Mutating a minibinder against an LprI-like protein

The target was the lysozyme inhibitor LprI-like N-terminal domain-containing protein from Alphaproteobacteria.

Target sequence: MGRAMNWSVILMLCGCVLLQDAPASGEDVWDVDCNNAQTQADMNQCAAEDYRKADAAMNAQWAETRAAMLAWDKATPPSDGNGAAKRLLASQRAWLAYRDAACDVEGYSVEGGSMQPLVISSCLAELTRRRTEELKSLVGLF

Starting binder: DELSEDEDKEIAERLGREYLSSLSPDELAYMSEGMALRLFVRLYRFLIRQEKDAARAAGRSTVTEEARERVREKAFRFARQALRDYQRQRQ

Predicted starting complex, target first:
């Protein structure tokens, strides 16, 4: 029953709502043309998108680097089960904690100001792009 | 390549020093010169990167001098706005 196709909770659905035709879905995202951002809020959102792109690129590189270290561990099994892939994971977790804390410090320098989100996001993006290059270089080591 | 970011940090720091010299003592009352410079450099590097990404997406190999000047002007304007917002919260 339940399906609610529009009856049970339909009323919320009918008169309201947004959820289904809200292709943009529930949480509003500011729709900004980042080639022509005009306000600080626009620039803050565009910096967040830049960080999301950098993070996605790092995750793609992570998958490649991890695969290389798993292959190394298969070819050269560690005697105690702690090989390259396990060490890589530990390093990535430590780096993530560092990245977030370091950029929180930088954002605190302008705490409460309208540019604080851009400072944090651009810091995150820069560190993440740098980490991506580091992860890439680890493929060549093994 | 022509859209490389290799020189952007140096350019941002030079422009940041010009930005600092344009500020009055009252504008620097609540934020050190080091913080103001760092804020400007972050803003400029973000803006020029956005411009270079747009050029790449359009298949262009360079950013025009006119676009670079618009980026500089935008960086000065927004950095000064951010500085004033910061100061108002310290009143």
């Amino acid at each position: 029953m339940g399906r609610a196709m529009n009856w049970s909770v339909i009323l919320m659905l009918c008169g309201c709502v947004l959820l289904q035709d809200a292709p943009a879905s529930g949480e509003d995202v500011w729709d900004v043309d980042c080639n022509n951002a005009q306000t600080q809020a626009d620039m803050n959102q565009c910096a967040a998108e830049d960080y999301r792109k950098a993070d996605a690129a790092m995750n793609a590189q992570w998958a490649e680097t991890r695969a290389a270290m798993l292959a190394w561990d298969k070819a050269t099994p560690p005697s105690d089960g702690n090989g390259a892939a396990k060490r890589l994971l530990a390093s990535q977790r430590a780096w993530l904690a560092y990245r977030d804390a370091a950029c929180d410090v930088e954002g605190y320098s302008v705490e409460g100001g309208s540019m604080q989100p851009l400072v944090i996001s651009s810091c995150l993006a820069e560190l993440t792009r740098r980490r991506t290059e580091e992860l890439k270089s680890l493929v060549g080591l093994f | 390549d022509e859209l490389s970011e290799d020189e952007d940090k140096e350019i941002a720091e030079r422009l940041g020093r010009e930005y600092l010299s344009s500020l009055s003592p009252d504008e620097l009352a609540y934020m050190s010169e080091g913080m103001a410079l760092r804020l400007f450099v972050r803003l400029y590097r973000f803006l020029i990167r956005q411009e270079k990404d747009a050029a790449r997406a359009a298949g262009r190999s360079t950013v025009t001098e006119e676009a670079r000047e618009r980026v500089r002007e935008k960086a000065f304007r927004f950095a000064r706005q951010a500085l004033r917002d910061y100061q108002r919260q310290r009143q």

All structures and binding outcomes described here were computed, and none was measured in an experiment.

The first step was Arg45Lys + Phe78Tyr + Asp85Phe. Arg45, on the binder's second helix, formed a salt bridge with target Glu126. On the third helix, Phe78 lay against target Gln38, Thr39, Gln40 and Met43, and Asp85 hydrogen-bonded to target Ser114. This binder was predicted to fall far short of the starting design. It had no reliable docked structure, so the loss could not be traced to any one mutation.

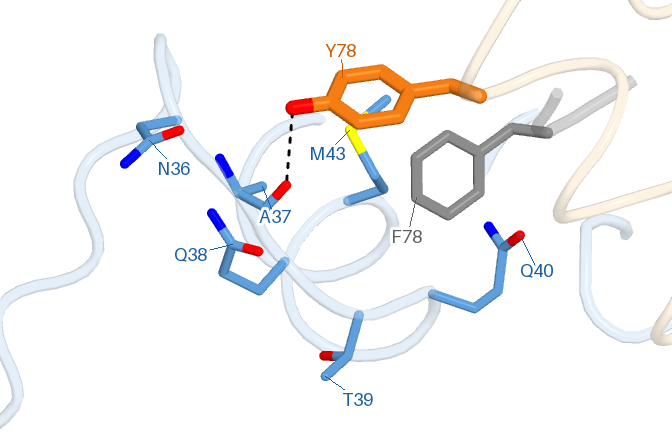
Phe78Tyr beside target residues Gln38, Thr39, Gln40 and Met43, with the old side chain gray, the new one orange and the target's residues blue. Only one of the repeated predictions is pictured each time, with dashes for its possible hydrogen bonds; a bond that most other predictions lack is treated as absent in the text.

Next came Phe46Tyr + Phe78Leu, altering that third-helix ring and one on the second helix that rested on target Cys46, Ala47 and Leu118. With these mutations, predicted binding weakened sharply, again without a dependable pose. A hydroxyl may be unwelcome on the nonpolar patch under Phe46, and leucine may cover too little of the Phe78 site.

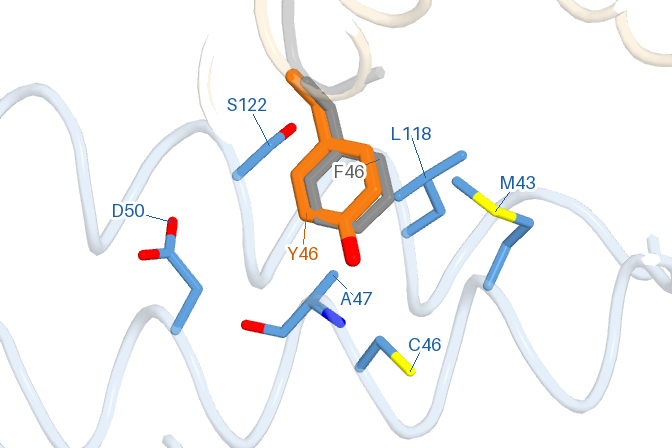
Phe46Tyr near target Cys46, Ala47 and Leu118.

Met35Arg + Gln81Arg replaced a second-helix methionine touching target Ser109 and a third-helix glutamine with no lasting contact. In terms of predicted binding, this was an improvement, and it became the current lead. Arg35 hydrogen-bonded to the backbone of target Ser109, while Arg81 only grazed target Gln38. The hydrogen bond is a plausible reason, though the added positive charge could also suit this acidic target.

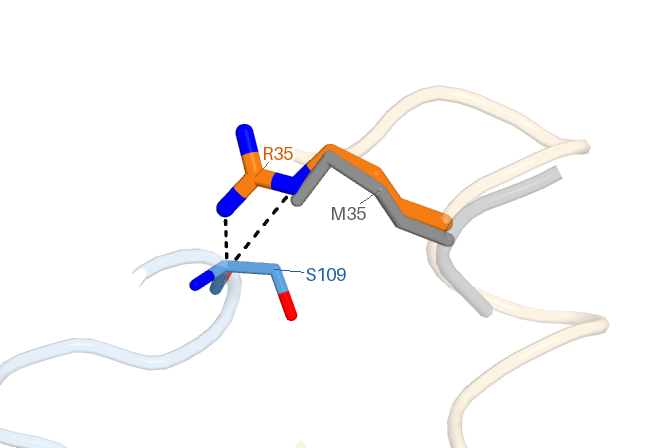
Met35Arg beside target Ser109.

Arg49Tyr + Ala54Gln changed two second-helix residues. Arg49 formed a salt bridge with target Asp50 but also pressed against the like-charged target Arg129, and Ala54 just brushed target Asn35. With this pair included, the binder was expected to track the current lead closely, and the lead was kept. Tyr49 lay against both of the arginine's former neighbors, and Gln54 hydrogen-bonded to target Asn35. Relief from repulsion may have offset the lost salt bridge.

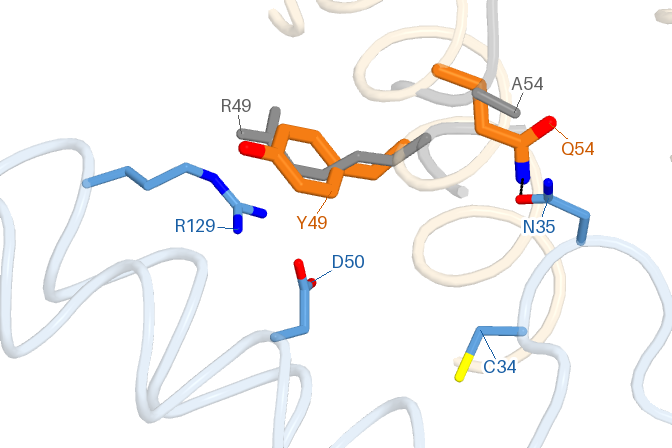
Arg49Tyr + Ala54Gln with target Asn35, Asp50 and Arg129.

In Leu47Asn + Phe78Leu, the second-helix leucine had only skimmed target Met43, whereas Phe78 covered that residue along with target Gln38 and Thr39. The mutant was predicted to underperform the current lead by a wide margin and could not be placed confidently. Phe78Leu had now appeared in two large losses, which cast suspicion on it, although a polar asparagine could also have disturbed the binder's own packing.

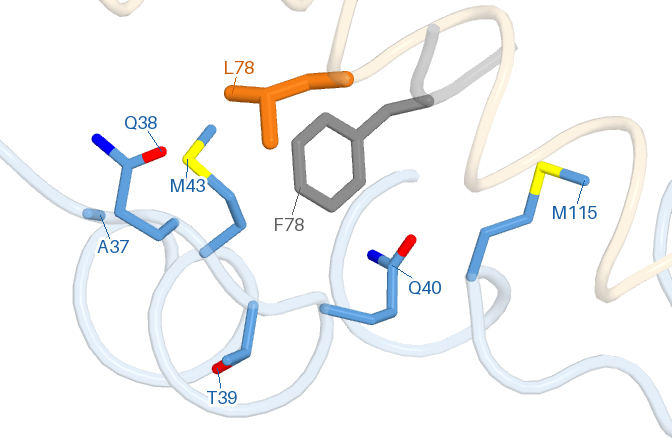
Phe78Leu near target Gln38, Thr39 and Met43.

The next step was Leu39Tyr + Arg45Ile + Asp85Glu. Leu39, on the second helix, sat on target Val110 and Met115, while Arg45 paired with target Glu126 and Asp85 with target Ser114. Modelled binding weakened. Tyr39 gave up target Val110 but reached Leu118 and Val119 and hydrogen-bonded to Gln40. Glu85 kept its hydrogen bond, but Ile45 made no lasting contact. The new interactions apparently did not make up for the missing salt bridge and disturbed packing.

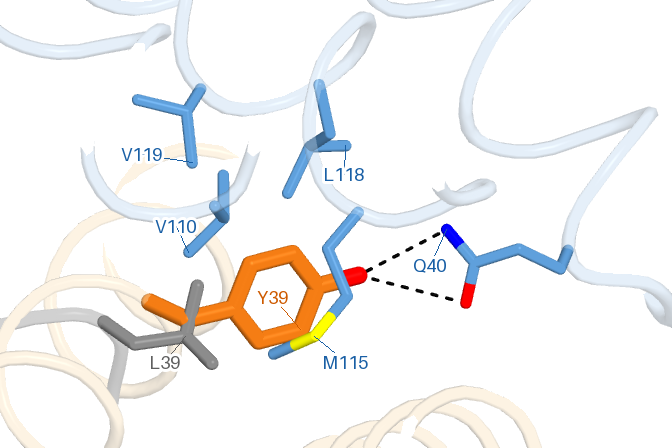
Leu39Tyr among target Gln40, Val110, Met115, Leu118 and Val119.

Ser21Ala + Arg35Gln + Ala82Gly involved a first-helix serine with no steady contact, the arginine bonded to target Ser109, and a third-helix alanine touching target Met115. For predicted binding this was neither a gain nor a loss, and it was not carried forward. Gln35 made the same backbone hydrogen bond, suggesting that this position needs a donor more than a charge. Neither Ala21 nor Gly82 engaged the target, so the alanine's contact at 82 seemed dispensable in this combination.

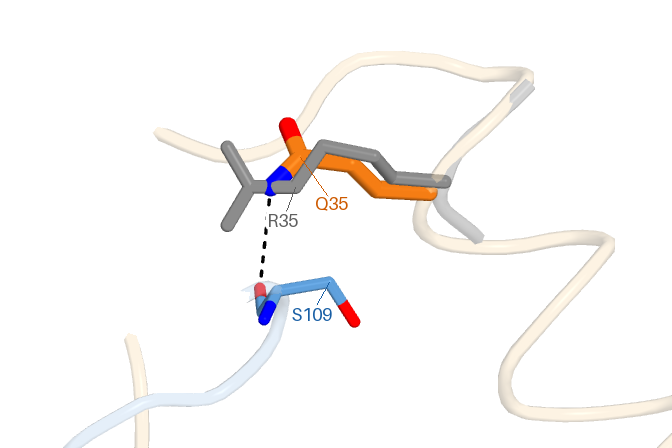
Arg35Gln beside target Ser109.

Arg45Gln + Gln89Met replaced the arginine paired with target Glu126 and a third-helix glutamine hydrogen-bonded to the backbone of target Gly112. Carrying these, the binder was expected to trail the current lead. Gln45 found no steady partner, and Met89 merely leaned on the glycine. Each mutation had removed a polar interaction, and either could explain the decline.

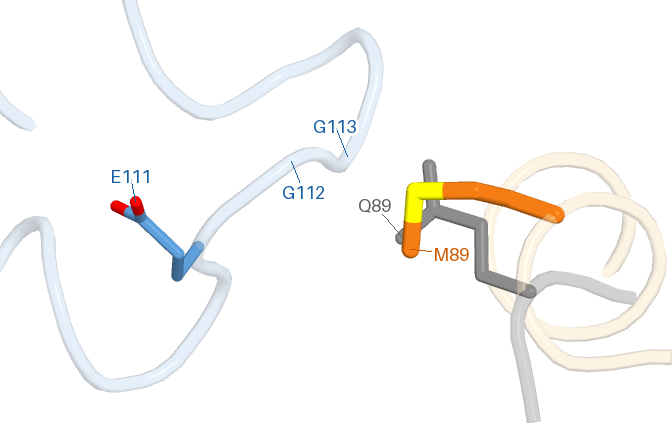
Gln89Met near target Glu111, Gly112 and Gly113.

Leu43Trp + Gln50Trp + Phe78Tyr enlarged three side chains. On the second helix, Leu43 contacted target Met115, and Gln50 lightly touched target Cys34, Cys46 and Asp50, while Phe78 occupied its site by target Met43. This binder was predicted to do far worse than the current lead, and no trustworthy complex emerged. Crowding is a reasonable guess, but there were no contacts to confirm it.

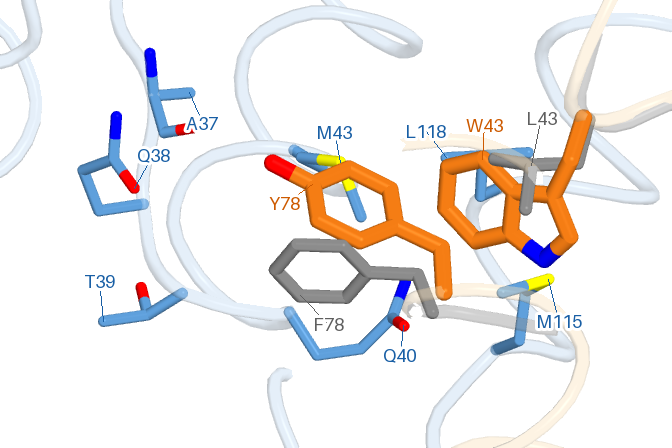
Phe78Tyr + Leu43Trp, laid onto the earlier design's pose, near target Gln38, Thr39, Met43, Met115 and Leu118.

Then came Leu39Met + Arg42Tyr. Leu39 rested on target Val110 and Met115. Arg42, a turn along the second helix, formed salt bridges with target Glu106 and Glu126, lay along Val119, Ser122 and Cys123, and hydrogen-bonded to the Ser122 backbone. With these mutations, computed binding dropped steeply. Met39 preserved the leucine's contacts, but Tyr42 retained only a hydrogen bond and packing with target Glu106 and contact with Val119. Losing the positive charge between the glutamates was the likeliest cause.

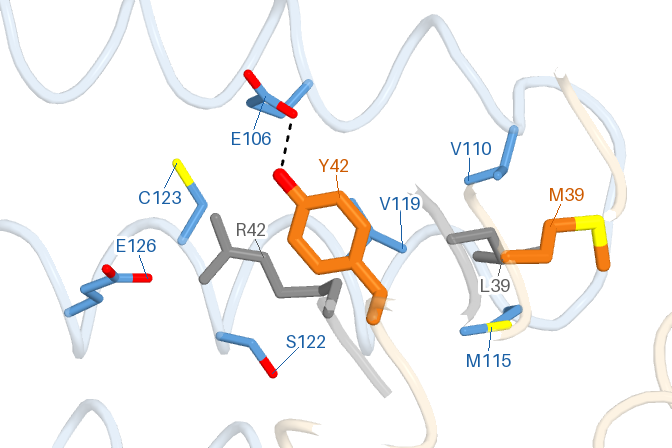
Arg42Tyr + Leu39Met with target Glu106, Val110, Met115, Val119 and Glu126.

Arg35Asp + Lys74Arg + Phe78Leu altered the donor to target Ser109, a third-helix lysine bonded to the backbone of target Ala37, and the ring on target Gln38, Thr39 and Met43. In predicted binding, this was a long way backward from the current lead. Arg74 kept its bond and added one to the backbone of target Asn35. However, Asp35, a poor donor, lost contact, and Leu78 reached only target Met43. Those losses probably outweighed the gain.

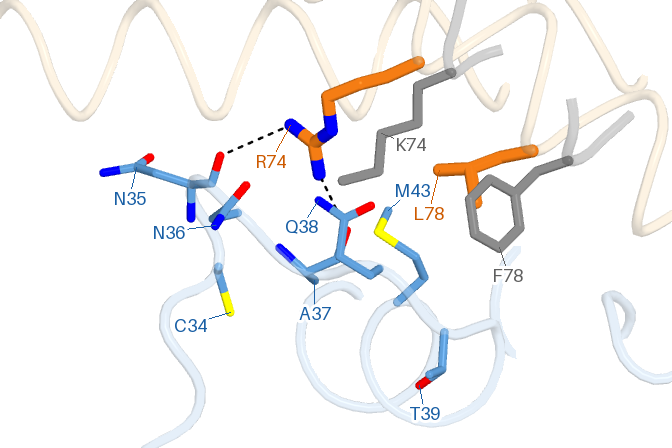
Phe78Leu + Lys74Arg near target Asn35, Ala37, Gln38, Thr39 and Met43.

In Leu43Trp + Gln50Arg + Ala79Val, the leucine had lain on target Met115, the glutamine had glanced off target Cys34, Cys46 and Asp50, and the third-helix alanine had no steady contact. With this set, the binder was expected to underperform the current lead. Trp43 moved to target Met43 and Leu118, Arg50 touched target Cys34 and hydrogen-bonded to Asn35, and Val79 stayed unengaged. The whole binder shifted, perhaps to accommodate the tryptophan, and lost its contacts from Arg35 to target Ser109 and from Leu39 to target Val110.

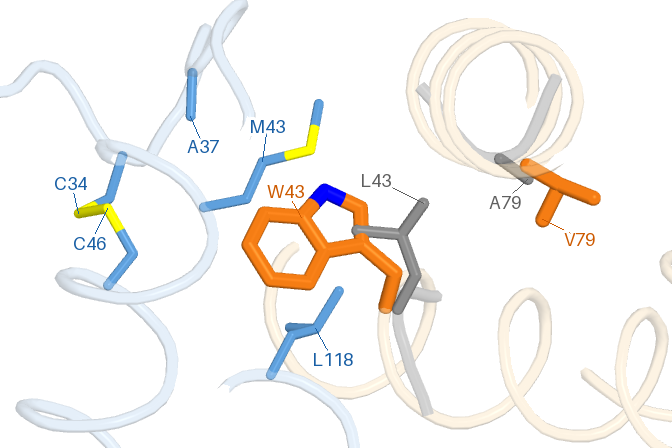
Leu43Trp + Ala79Val, with the old binder laid onto the new pose, near target Met43, Cys46 and Leu118.

Arg42Ile + Leu47Phe + Arg49Ala replaced the arginine spanning target Glu106 and Glu126, the leucine at the edge of target Met43, and the arginine between target Asp50 and Arg129. The resulting binder was predicted to lag far behind the current lead and had no convincing pose. Since position 49 had tolerated an uncharged residue earlier, Arg42Ile was the stronger suspect, though Phe47 could have contributed.

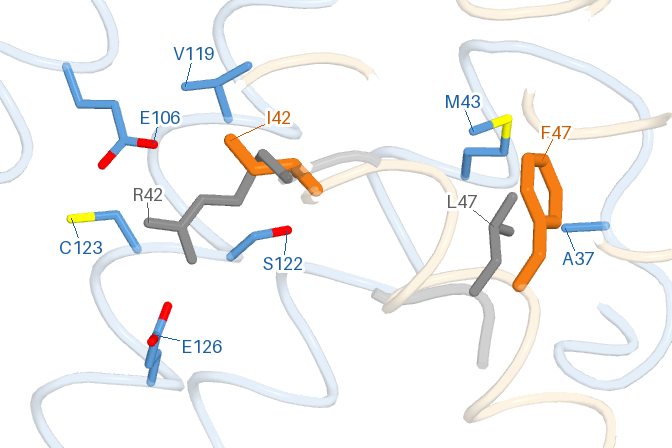
Arg42Ile + Leu47Phe with target Met43, Glu106, Ser122 and Glu126.

Arg38Ala + Arg49His + Arg70Gln also removed the arginine between target Asp50 and Arg129. Neither Arg38, on the second helix, nor Arg70, on the third, held a steady contact in the current lead. With these mutations, predicted binding improved, and this design became the current lead. His49 hydrogen-bonded to both target Asp50 and Arg129, and binder Asp53 gained a salt bridge with target Lys53. Histidine, usually neutral and able to donate and accept, plausibly suited its oppositely charged neighbors. Ala38 and Gln70 made no steady contacts, but their effects could not be separated from the histidine's.

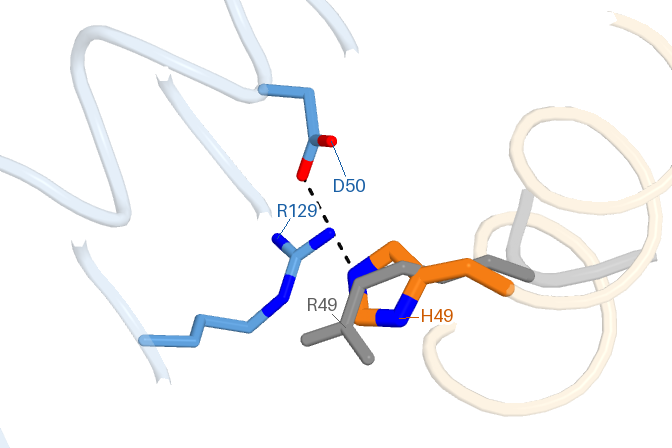
Arg49His with target Asp50 and Arg129.

Leu47Pro + Ala54Lys changed residues that only lightly touched target Met43 and Asn35, respectively. In terms of predicted binding, it was a major setback from the current lead. Lys54 hydrogen-bonded to target Asn35 and Pro47 still grazed target Met43, but Phe46 left target Leu118 and His49 lost its bond to target Asp50. Proline may have distorted the helix carrying these residues.

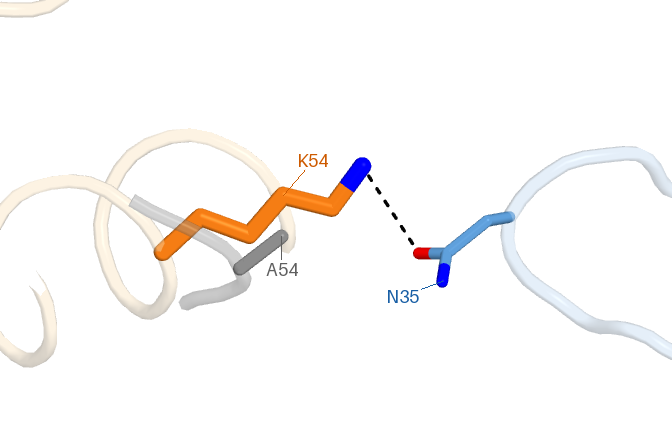
Ala54Lys beside target Asn35.

Arg42Asp + Asp85Gly replaced the arginine bridging target Glu106 and Glu126 and the aspartate bonded to target Ser114. With both included, the binder was expected to rank far below the current lead, and its placement was uncertain. An aspartate between glutamates should be repelled, while glycine cannot make the side-chain hydrogen bond and may loosen the helix.

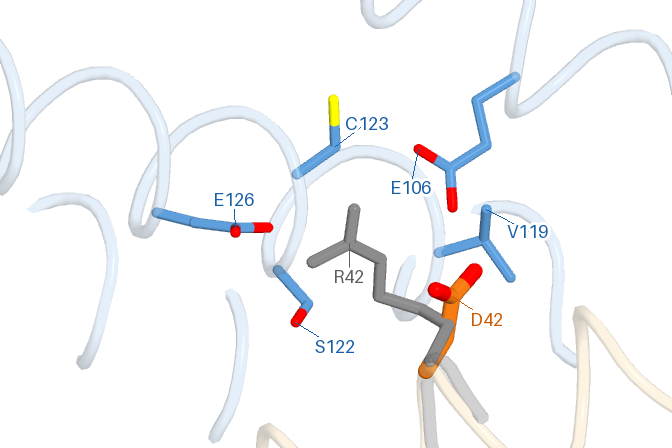
Arg42Asp, laid onto the earlier design's pose, near target Glu106, Ser122 and Glu126.

The best design overall carried Met35Arg + Arg38Ala + Arg49His + Arg70Gln + Gln81Arg. It was predicted to outbind the starting design, with a confidently modelled interface.

Final binder: DELSEDEDKEIAERLGREYLSSLSPDELAYMSEGRALALFVRLYRFLIHQEKDAARAAGRSTVTEEAREQVREKAFRFARRALRDYQRQRQ

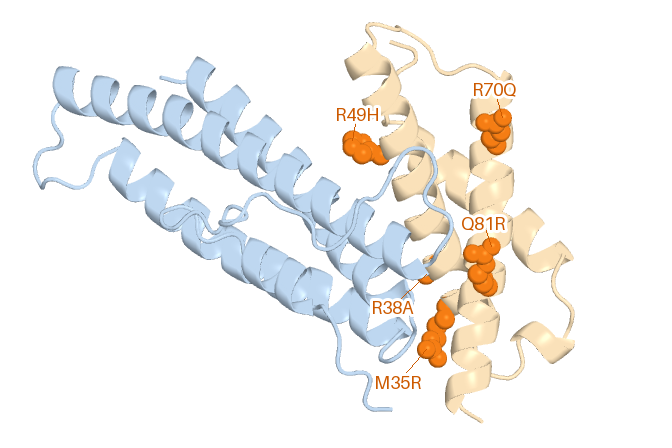
The whole final complex, with the target pale blue, the binder pale orange and the side chains that differ from the start as orange spheres.

For this target, the predictions favored a binder that presents its second and third helices, with arginine at 42 between target Glu106 and Glu126 and another at 45 beside Glu126. They also favored phenylalanine at 78 over target Gln38, Thr39 and Met43. Every variant altering one of these three binder positions fared worse, although none changed it alone. The preferred nonpolar surface kept binder Leu39 and Leu43 on target Met115 and binder Phe46 on target Cys46, Ala47 and Leu118.

Around that center, the predictions favored a hydrogen-bond donor such as arginine or glutamine at binder position 35, and histidine at 49 between target Asp50 and Arg129. The best design also retained Lys74 and Asp85 as partners for target Ala37 and Ser114. The predictions argued against acidic residues at 35 or 42, bulkier rings at 39 or 43, leucine or tyrosine at 78, and proline within the second helix.